# Designing a minibinder against a CinA family protein

The target is a CinA family protein from Nocardioidaceae.

Target sequence: MSADTNLWSVDTRELAGRLHQELLARGETVACAESITGGGLSDLLSGTPGASATYVGGVVSYATRVKRDLLGVTAAQVVSADCASQLAGGVRTLLRSDWAVSTTGVAGPERQDDKPVGTVYVGVAGPRGVQVHRLSLHGDRAEIRAEACRQAVQALLDELAPERVP

Starting minibinder sequence: SDIDPSEIPFNAQLVKNGISLSGNGELPKKDEDNTYTAIIRRDGKESIYDAILKRKGDLLYIYLEDDDGDSATIILPLQ

The predicted pose of the binder on its target:
């Protein structure tokens, strides 16, 4: 099962490579929990050469019940900052990673949880807690999902080096 | 974590991650689908799902299903 895109842009693959190298230098690991991105983030992270040294796994969740059972999600809305926070924290605990990233949002064509298409929440869980970023992305379903993956990687990179904004 | 597909008792290795699988005891070969039962233990609670395991390259995909179809996919590196 692969993401909606068969190829990542060169820039996105380079960003994932940078994340891998930063984690490797720190001796740290990452896991991911995906809703909107449907496996794409796991594909991006696992596809980086040498990824097994830093990527410890992921969860793609489709149903509210399994988010609760597997990841401990109690948020009322799937498309929300609370859900993104709980997904990231939950998968970090489940897979015992140092870091985790999560994605939830609306890829379209329909609105969800009263949020417009392109609304995406990215959670970043680490030793000091969980940060959540709200994005307003554009494009069709595939473009939104691909950009959500890229932004998730960027968000973790920014957390690892918070004063090194490109 | 690395998982050797030829040597894994389904329950022992995945229990470290809070997930127990039971079935015929064999991991799927490339391009095979095998059906198992997944027991997910979280905060003292057990949840039971049907599971289909697929190996895709160096990754193990565990497709969890309930009465309504696919509920989640767990992806684990095998190396």

All structures and binding effects here are computer predictions, not measurements.

## Trial 1: S71H and A72E

Both mutations lie in the binder's last strand. S71 forms a backbone hydrogen bond with target Y62, and A72 rests against target S61 and V66.

The pair is predicted to render the binder far less potent, and the starting design stays. The variant has no reliable bound structure, so its contacts cannot be read. One plausible cause is that glutamate brings bulk and charge into a snug site suited to alanine, though histidine may contribute.

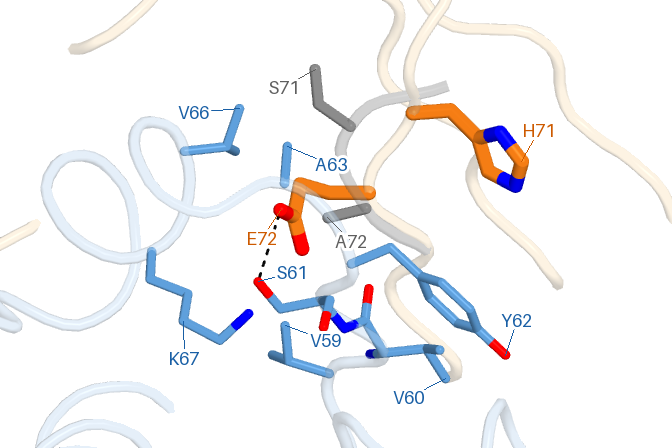
Binder mutations S71H and A72E near target S61, Y62 and V66, with old side chains in gray, new ones in orange and target residues in blue. Dashes in these pictures mark polar contacts in a single prediction; the discussion ignores those that don't recur across predictions.

## Trial 2: N17L and Y49I

Binder N17, in a loop, touches target L95. Y49, in the binder's fourth strand, lies against V66 and D69 of a target helix and hydrogen-bonds to D69.

With N17L and Y49I in place, the binder is expected to underperform the starting design, which is retained. L17 meets target L94 instead of L95, while I49 makes no lasting contact. Binder I40 also lets go of target L70, and R42 no longer nestles against target L71 and G72. Isoleucine lacks tyrosine's reach and hydroxyl, which may loosen this side of the interface.

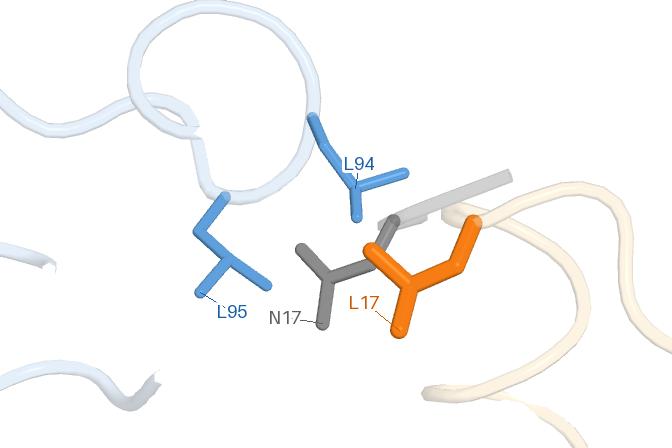
Binder mutation N17L beside target L94 and L95.

## Trial 3: S71V and T73Y

Binder S71 and T73 pair through their backbones with target Y62 and V60, respectively, extending the target's sheet.

For predicted binding, S71V with T73Y is about neutral, and neither is kept. Both backbone pairings survive. V71 adds a backbone bond to target A63 and touches A63 and V66, while Y73 lies over target V60 and Y62. However, binder K16 loses its hydrogen bond to target R96, and R42 loses its bond to the backbone of target L70. The gains and losses may cancel.

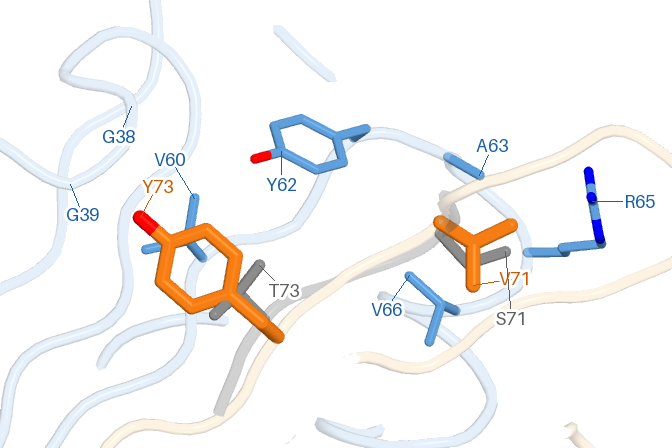
Binder mutations S71V and T73Y near target V60, Y62, A63 and V66.

## Trial 4: S47E and S71R

Binder S47, in the fourth strand, touches and hydrogen-bonds to target D69. S71 makes the backbone bond to target Y62.

These mutations render the binder less potent in the prediction and are discarded. E47 only grazes target D69, and R71 only grazes V66, with both original hydrogen bonds gone. Binder D66 now also sits near target D69, and R42 loses part of its hold on the helix end. Despite a new contact between binder I19 and target L95, crowding negative charge around D69 is a likely cost.

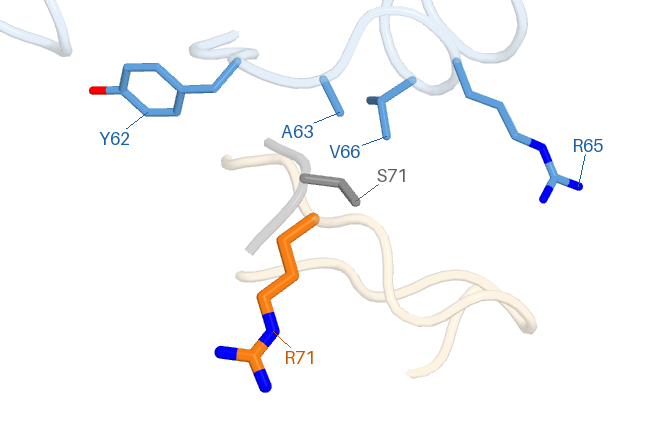
Binder mutation S71R near target Y62, A63, R65 and V66.

## Trial 5: A72V and T73V

Binder A72 fits against target S61 and V66, and its neighbour T73 bonds to the backbone of target V60.

With both valines in place, the modelled binder falls far short of the starting design, so they are dropped. V72 keeps the old contacts and reaches target L70, and V73 preserves the backbone bond. Elsewhere, binder K16, R42 and S47 lose contacts with target R96, G72 and D69, respectively. The local contacts do not explain so large a loss. Possibly the branched side chain at 72 wedges the partners slightly apart.

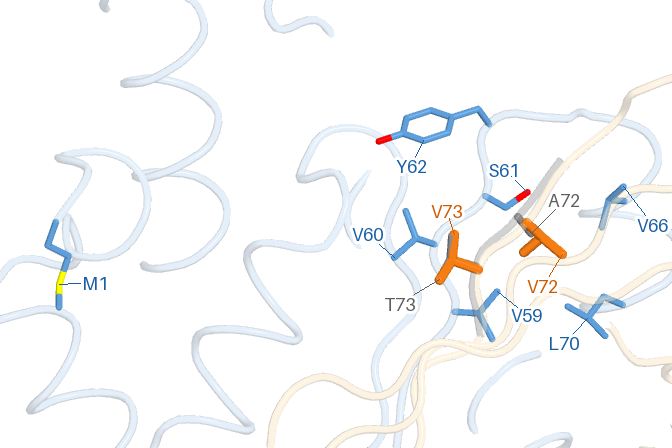
Binder mutations A72V and T73V near target V60, S61, V66 and L70.

## Trial 6: N17D and Y49F

Binder N17 touches target L95, while Y49 covers target V66 and D69 and hydrogen-bonds to the latter.

For binding to the target, this pair is computed to be detrimental, and it is not kept. D17 has no persistent contact, and neighbouring K16 loses its bond to target R96. F49 still touches target V66 but no longer engages D69, as expected without a hydroxyl. Either that missing bond or a charge beside the nonpolar L95 could account for the decline.

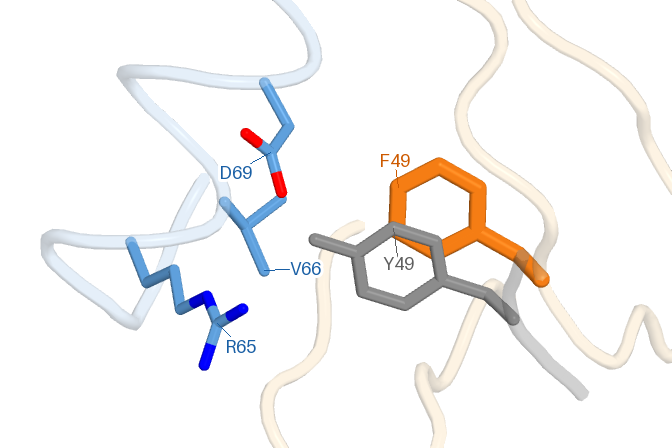
Binder mutation Y49F near target R65, V66 and D69.

## Trial 7: N17W and K45T

Binder N17 sits against target L95. K45, in the fourth strand, has no regular contact with the target.

N17W with K45T is predicted to render the binder less potent, leaving the starting design ahead. W17 spreads across target V56, L95 and R96 and hydrogen-bonds to the L95 backbone, while T45 remains out of contact. Meanwhile binder Y49 stops lying against target V66 and D69, and I74 leaves target L70. A large ring may gain contacts locally while shifting the binder away from others.

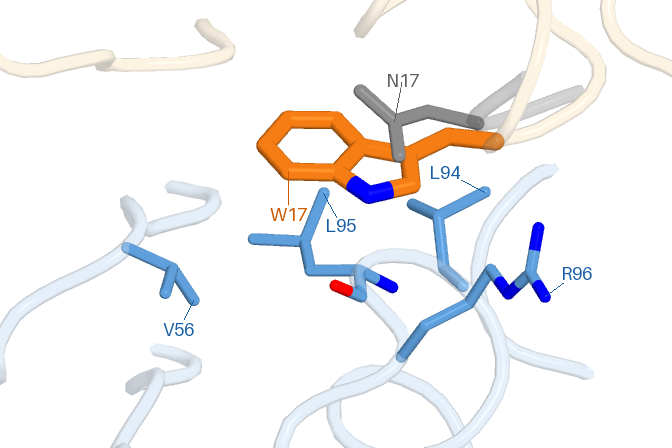
Binder mutation N17W among target V56, L94, L95 and R96.

## Trial 8: N17F and R42K

Binder N17 contacts target L95. R42, in the third strand, hydrogen-bonds to the backbone of target L70 and L71 and leans on L71 and G72.

With these mutations in place, the binder appears to underperform the starting design in the prediction, and both are set aside. F17 touches target L95 and R96. K42 touches target L70 and L71 without the hydrogen bonds, and binder S47 and Y49 lose close contact with that helix. Arginine's broad guanidinium group probably caps the exposed carbonyls at the helix end better than lysine does, although F17 may share the cost.

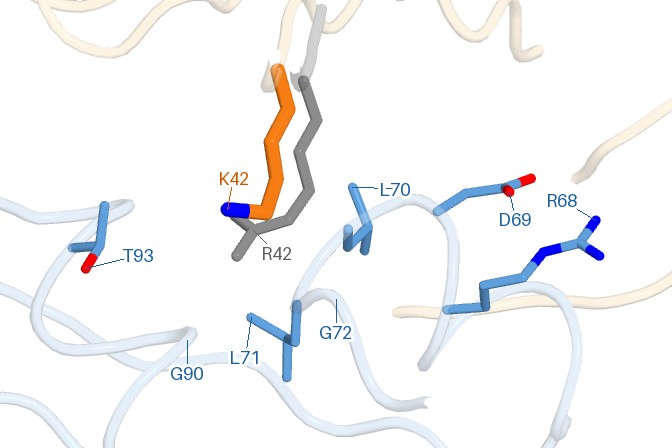
Binder mutation R42K near target L70, L71 and G72.

## Trial 9: K45R and L76P

Binder K45 stays clear of the target, and L76, in the last strand, only brushes target V56 and L95.

For predicted binding, the pair is strongly detrimental and is rejected. No dependable complex emerges. K45R is conservative, so proline is the likelier cause. It lacks a backbone NH and could distort the strand right beside binder I75, which pairs with target G58.

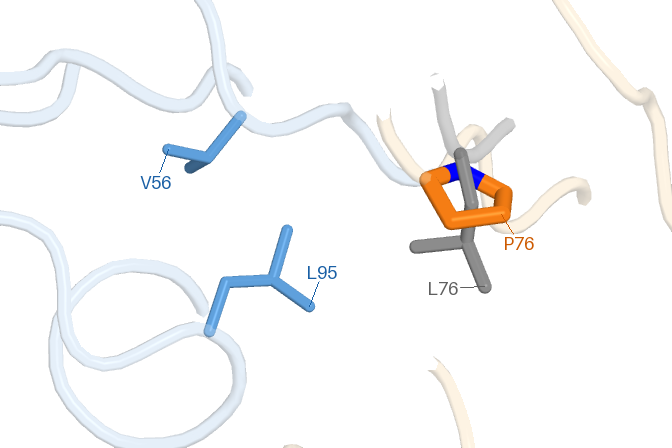
Binder mutation L76P near target V56 and L95.

## Trial 10: N17F and A72K

Binder N17 touches target L95, and A72 is tucked against target S61 and V66.

Together the mutations render the binder far less potent by prediction, and the starting design stands. The variant's placement on the target is too uncertain to interpret. N17F still allowed a defined complex in trial 8, so suspicion falls on lysine. Glutamate, valine and lysine at binder position 72 have each accompanied a large drop, suggesting little spare room there.

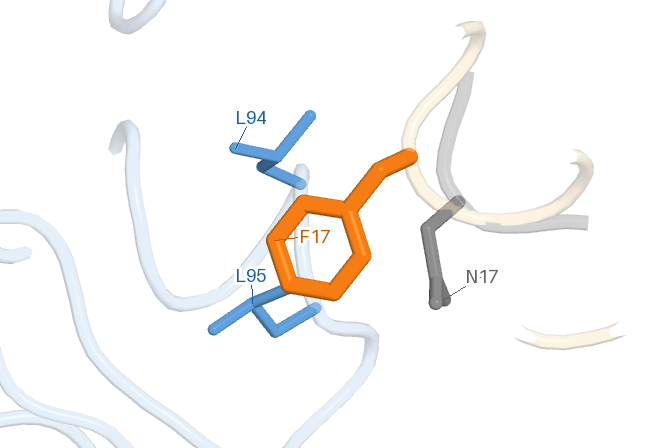
Binder mutation N17F near target L94 and L95, with the variant superimposed on the earlier design's pose.

## Trial 11: P28L and S71K

Binder P28, in the second strand, makes no consistent target contact. S71 holds the backbone bond to target Y62.

With P28L and S71K in place, the binder is predicted to outbind the starting design. Both are carried forward in the best design so far.

L28 remains away from the target, and K71 only skims target Y62, A63 and V66, without the backbone bond. The gains come elsewhere: binder S22 touches target R96 and forms a backbone hydrogen bond with it, and N24 bonds to the backbone of target T93. Contacts from binder K16 to target R96, S47 to D69 and Y49 to V66 disappear.

Removing proline may let the second strand settle closer to the target. Arginine at 71 gave similarly light contact in trial 4, so the lysine's own contacts are an unconvincing explanation, but neither mutation is tested alone.

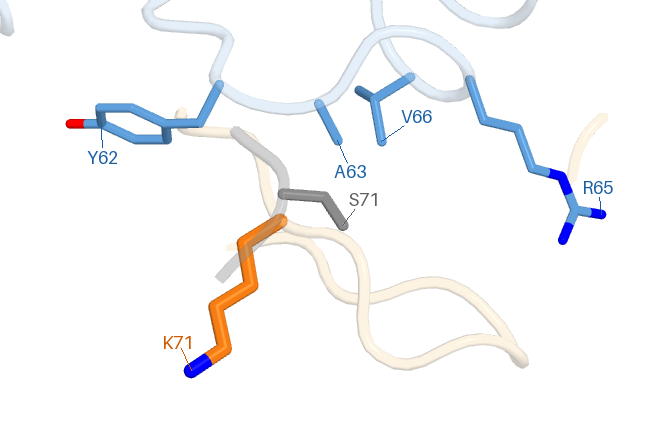
Binder mutation S71K near target Y62, A63, R65 and V66.

## Trial 12: A12M and V15I

Binder A12 and V15 are loop residues, and neither touches the target consistently.

For binding to the target, the pair is predicted to be beneficial, and both mutations join the best design so far. M12 and I15 also stay off the target, but binder L76 now rests against target L95. The larger nonpolar side chains may improve the binder's internal packing and so position L76, though the contacts do not establish this.

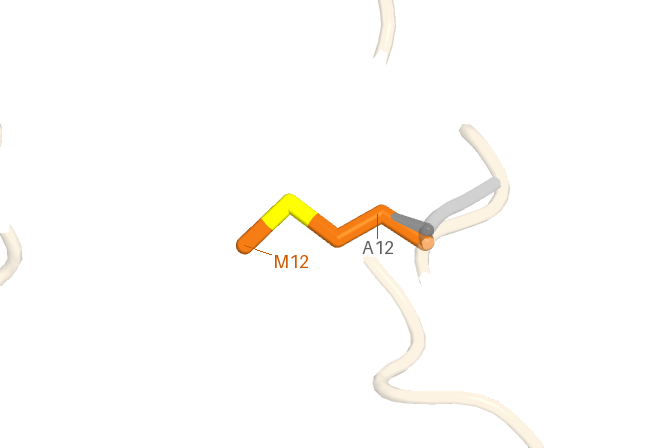
Binder mutation A12M, with no target residue close enough to be drawn.

## Trial 13: D70Y and I74Y

In the binder's last strand, D70 touches target A63, and I74 lightly contacts target G58 and V59.

The two tyrosines are expected to render the binder far less potent than the best design so far, and they are not adopted. No trustworthy binding arrangement is found. Binder position 74 faces the same side of the strand as A72, so a bulky polar ring may not fit there either. An effect of Y70 cannot be excluded.

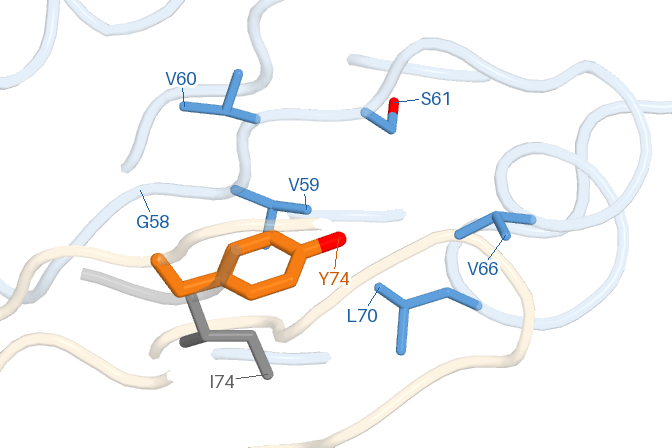
Binder mutation I74Y near target G58, V59 and L70, with the variant superimposed on the earlier design's pose.

## Trial 14: I8L and D70N

Binder I8 lies in a loop with no stable target contact, while D70 sits against target A63.

With I8L and D70N in place, the binder is computed to outbind the best design so far, and both are kept. L8 stays off the target, and N70 retains the A63 contact. Binder I74 now settles against target V59, while F10 leaves target V56. Asparagine removes a charge from an acidic stretch of the binder with little change in shape, which may ease repulsion. The leucine could also be helping indirectly.

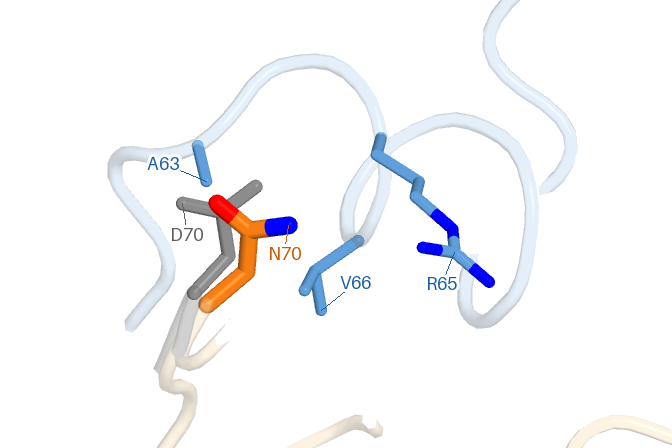
Binder mutation D70N near target A63, R65 and V66.

## Trial 15: L21I and L78Q

Binder L21, in the first strand, lies against target L94 and L95. L78, in the tail, only just reaches target S52.

For modelled binding, this pair is detrimental, so the best design so far is unchanged. I21 keeps only a faint contact with target L95, Q78 still grazes S52, and binder I74 loses target V59. Isoleucine branches closer to the backbone than leucine and probably covers the target's leucine patch less well.

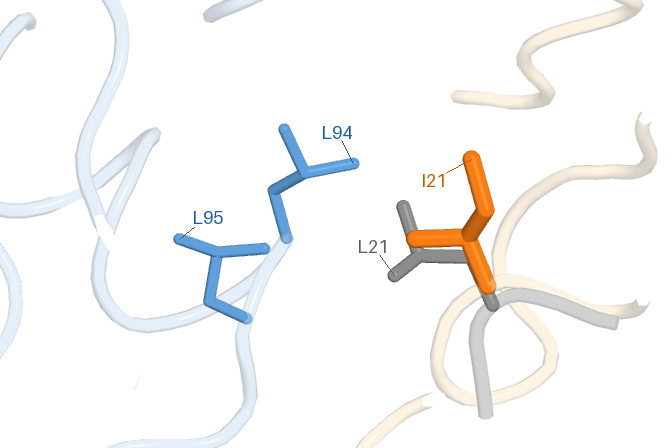
Binder mutation L21I beside target L94 and L95.

## Trial 16: E26I and D33E

Binder E26 is in the second strand and D33 is in a loop. Neither maintains contact with the target.

These mutations are predicted to leave the binder about as potent as the best design so far, and they are not carried forward. Neither new side chain engages the target. Binder L21 loses target L94, A72 loses S61 and I74 loses V59, so individual contacts can evidently vary with little predicted effect.

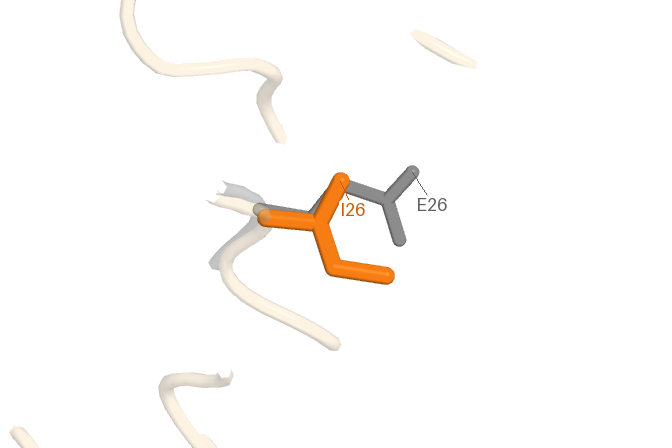
Binder mutation E26I, with no target residue near enough to be shown.

## The final design

The best design overall comes from trial 14 and carries I8L, A12M, V15I, P28L, D70N and S71K. It is predicted to bind far better than the starting design, and its interface is modelled with confidence.

Final sequence: SDIDPSELPFNMQLIKNGISLSGNGELLKKDEDNTYTAIIRRDGKESIYDAILKRKGDLLYIYLEDDDGNKATIILPLQ

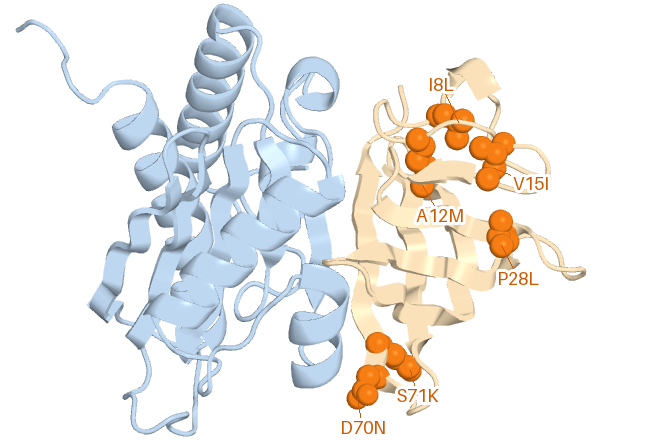
The final complex, with the target in pale blue, the binder in pale orange and side chains that differ from the start as orange spheres.

## What this target wants from a binder

The predictions favor a binder strand that extends the target's sheet, with the backbones of binder T73 and I75 bonded to target V60 and G58. Along it, they favor a small residue at 72 against target S61, an aliphatic one at 74 against V59, and leucine at 76 against L95. Binder P77 meets target S52, Y55 and V56, and neutral N70 meets A63. Positions 71 and 73 appear more tolerant.

Around this strand, the favored design covers target L70 with binder I40 and L64, and target L94 and L95 with L21. Binder R42 lies at the helix end by target L71 and G72, while D66, D67 and D68 form salt bridges with target R65. Polar S22 and N24 provide hydrogen bonds around target T93, L94 and R96.

Because mutations came in pairs, the cautions are inferences. The predictions disfavor enlarging binder position 72, tyrosine at 74, proline at 76, isoleucine at 21, lysine at 42 and extra negative charge near target D69. Every variant replacing binder N17 or Y49 also fared worse, although neither residue is a steady contact in the final complex. Finally, each predicted improvement includes a mutation away from the target, suggesting that the residues supporting the interface matter alongside those within it.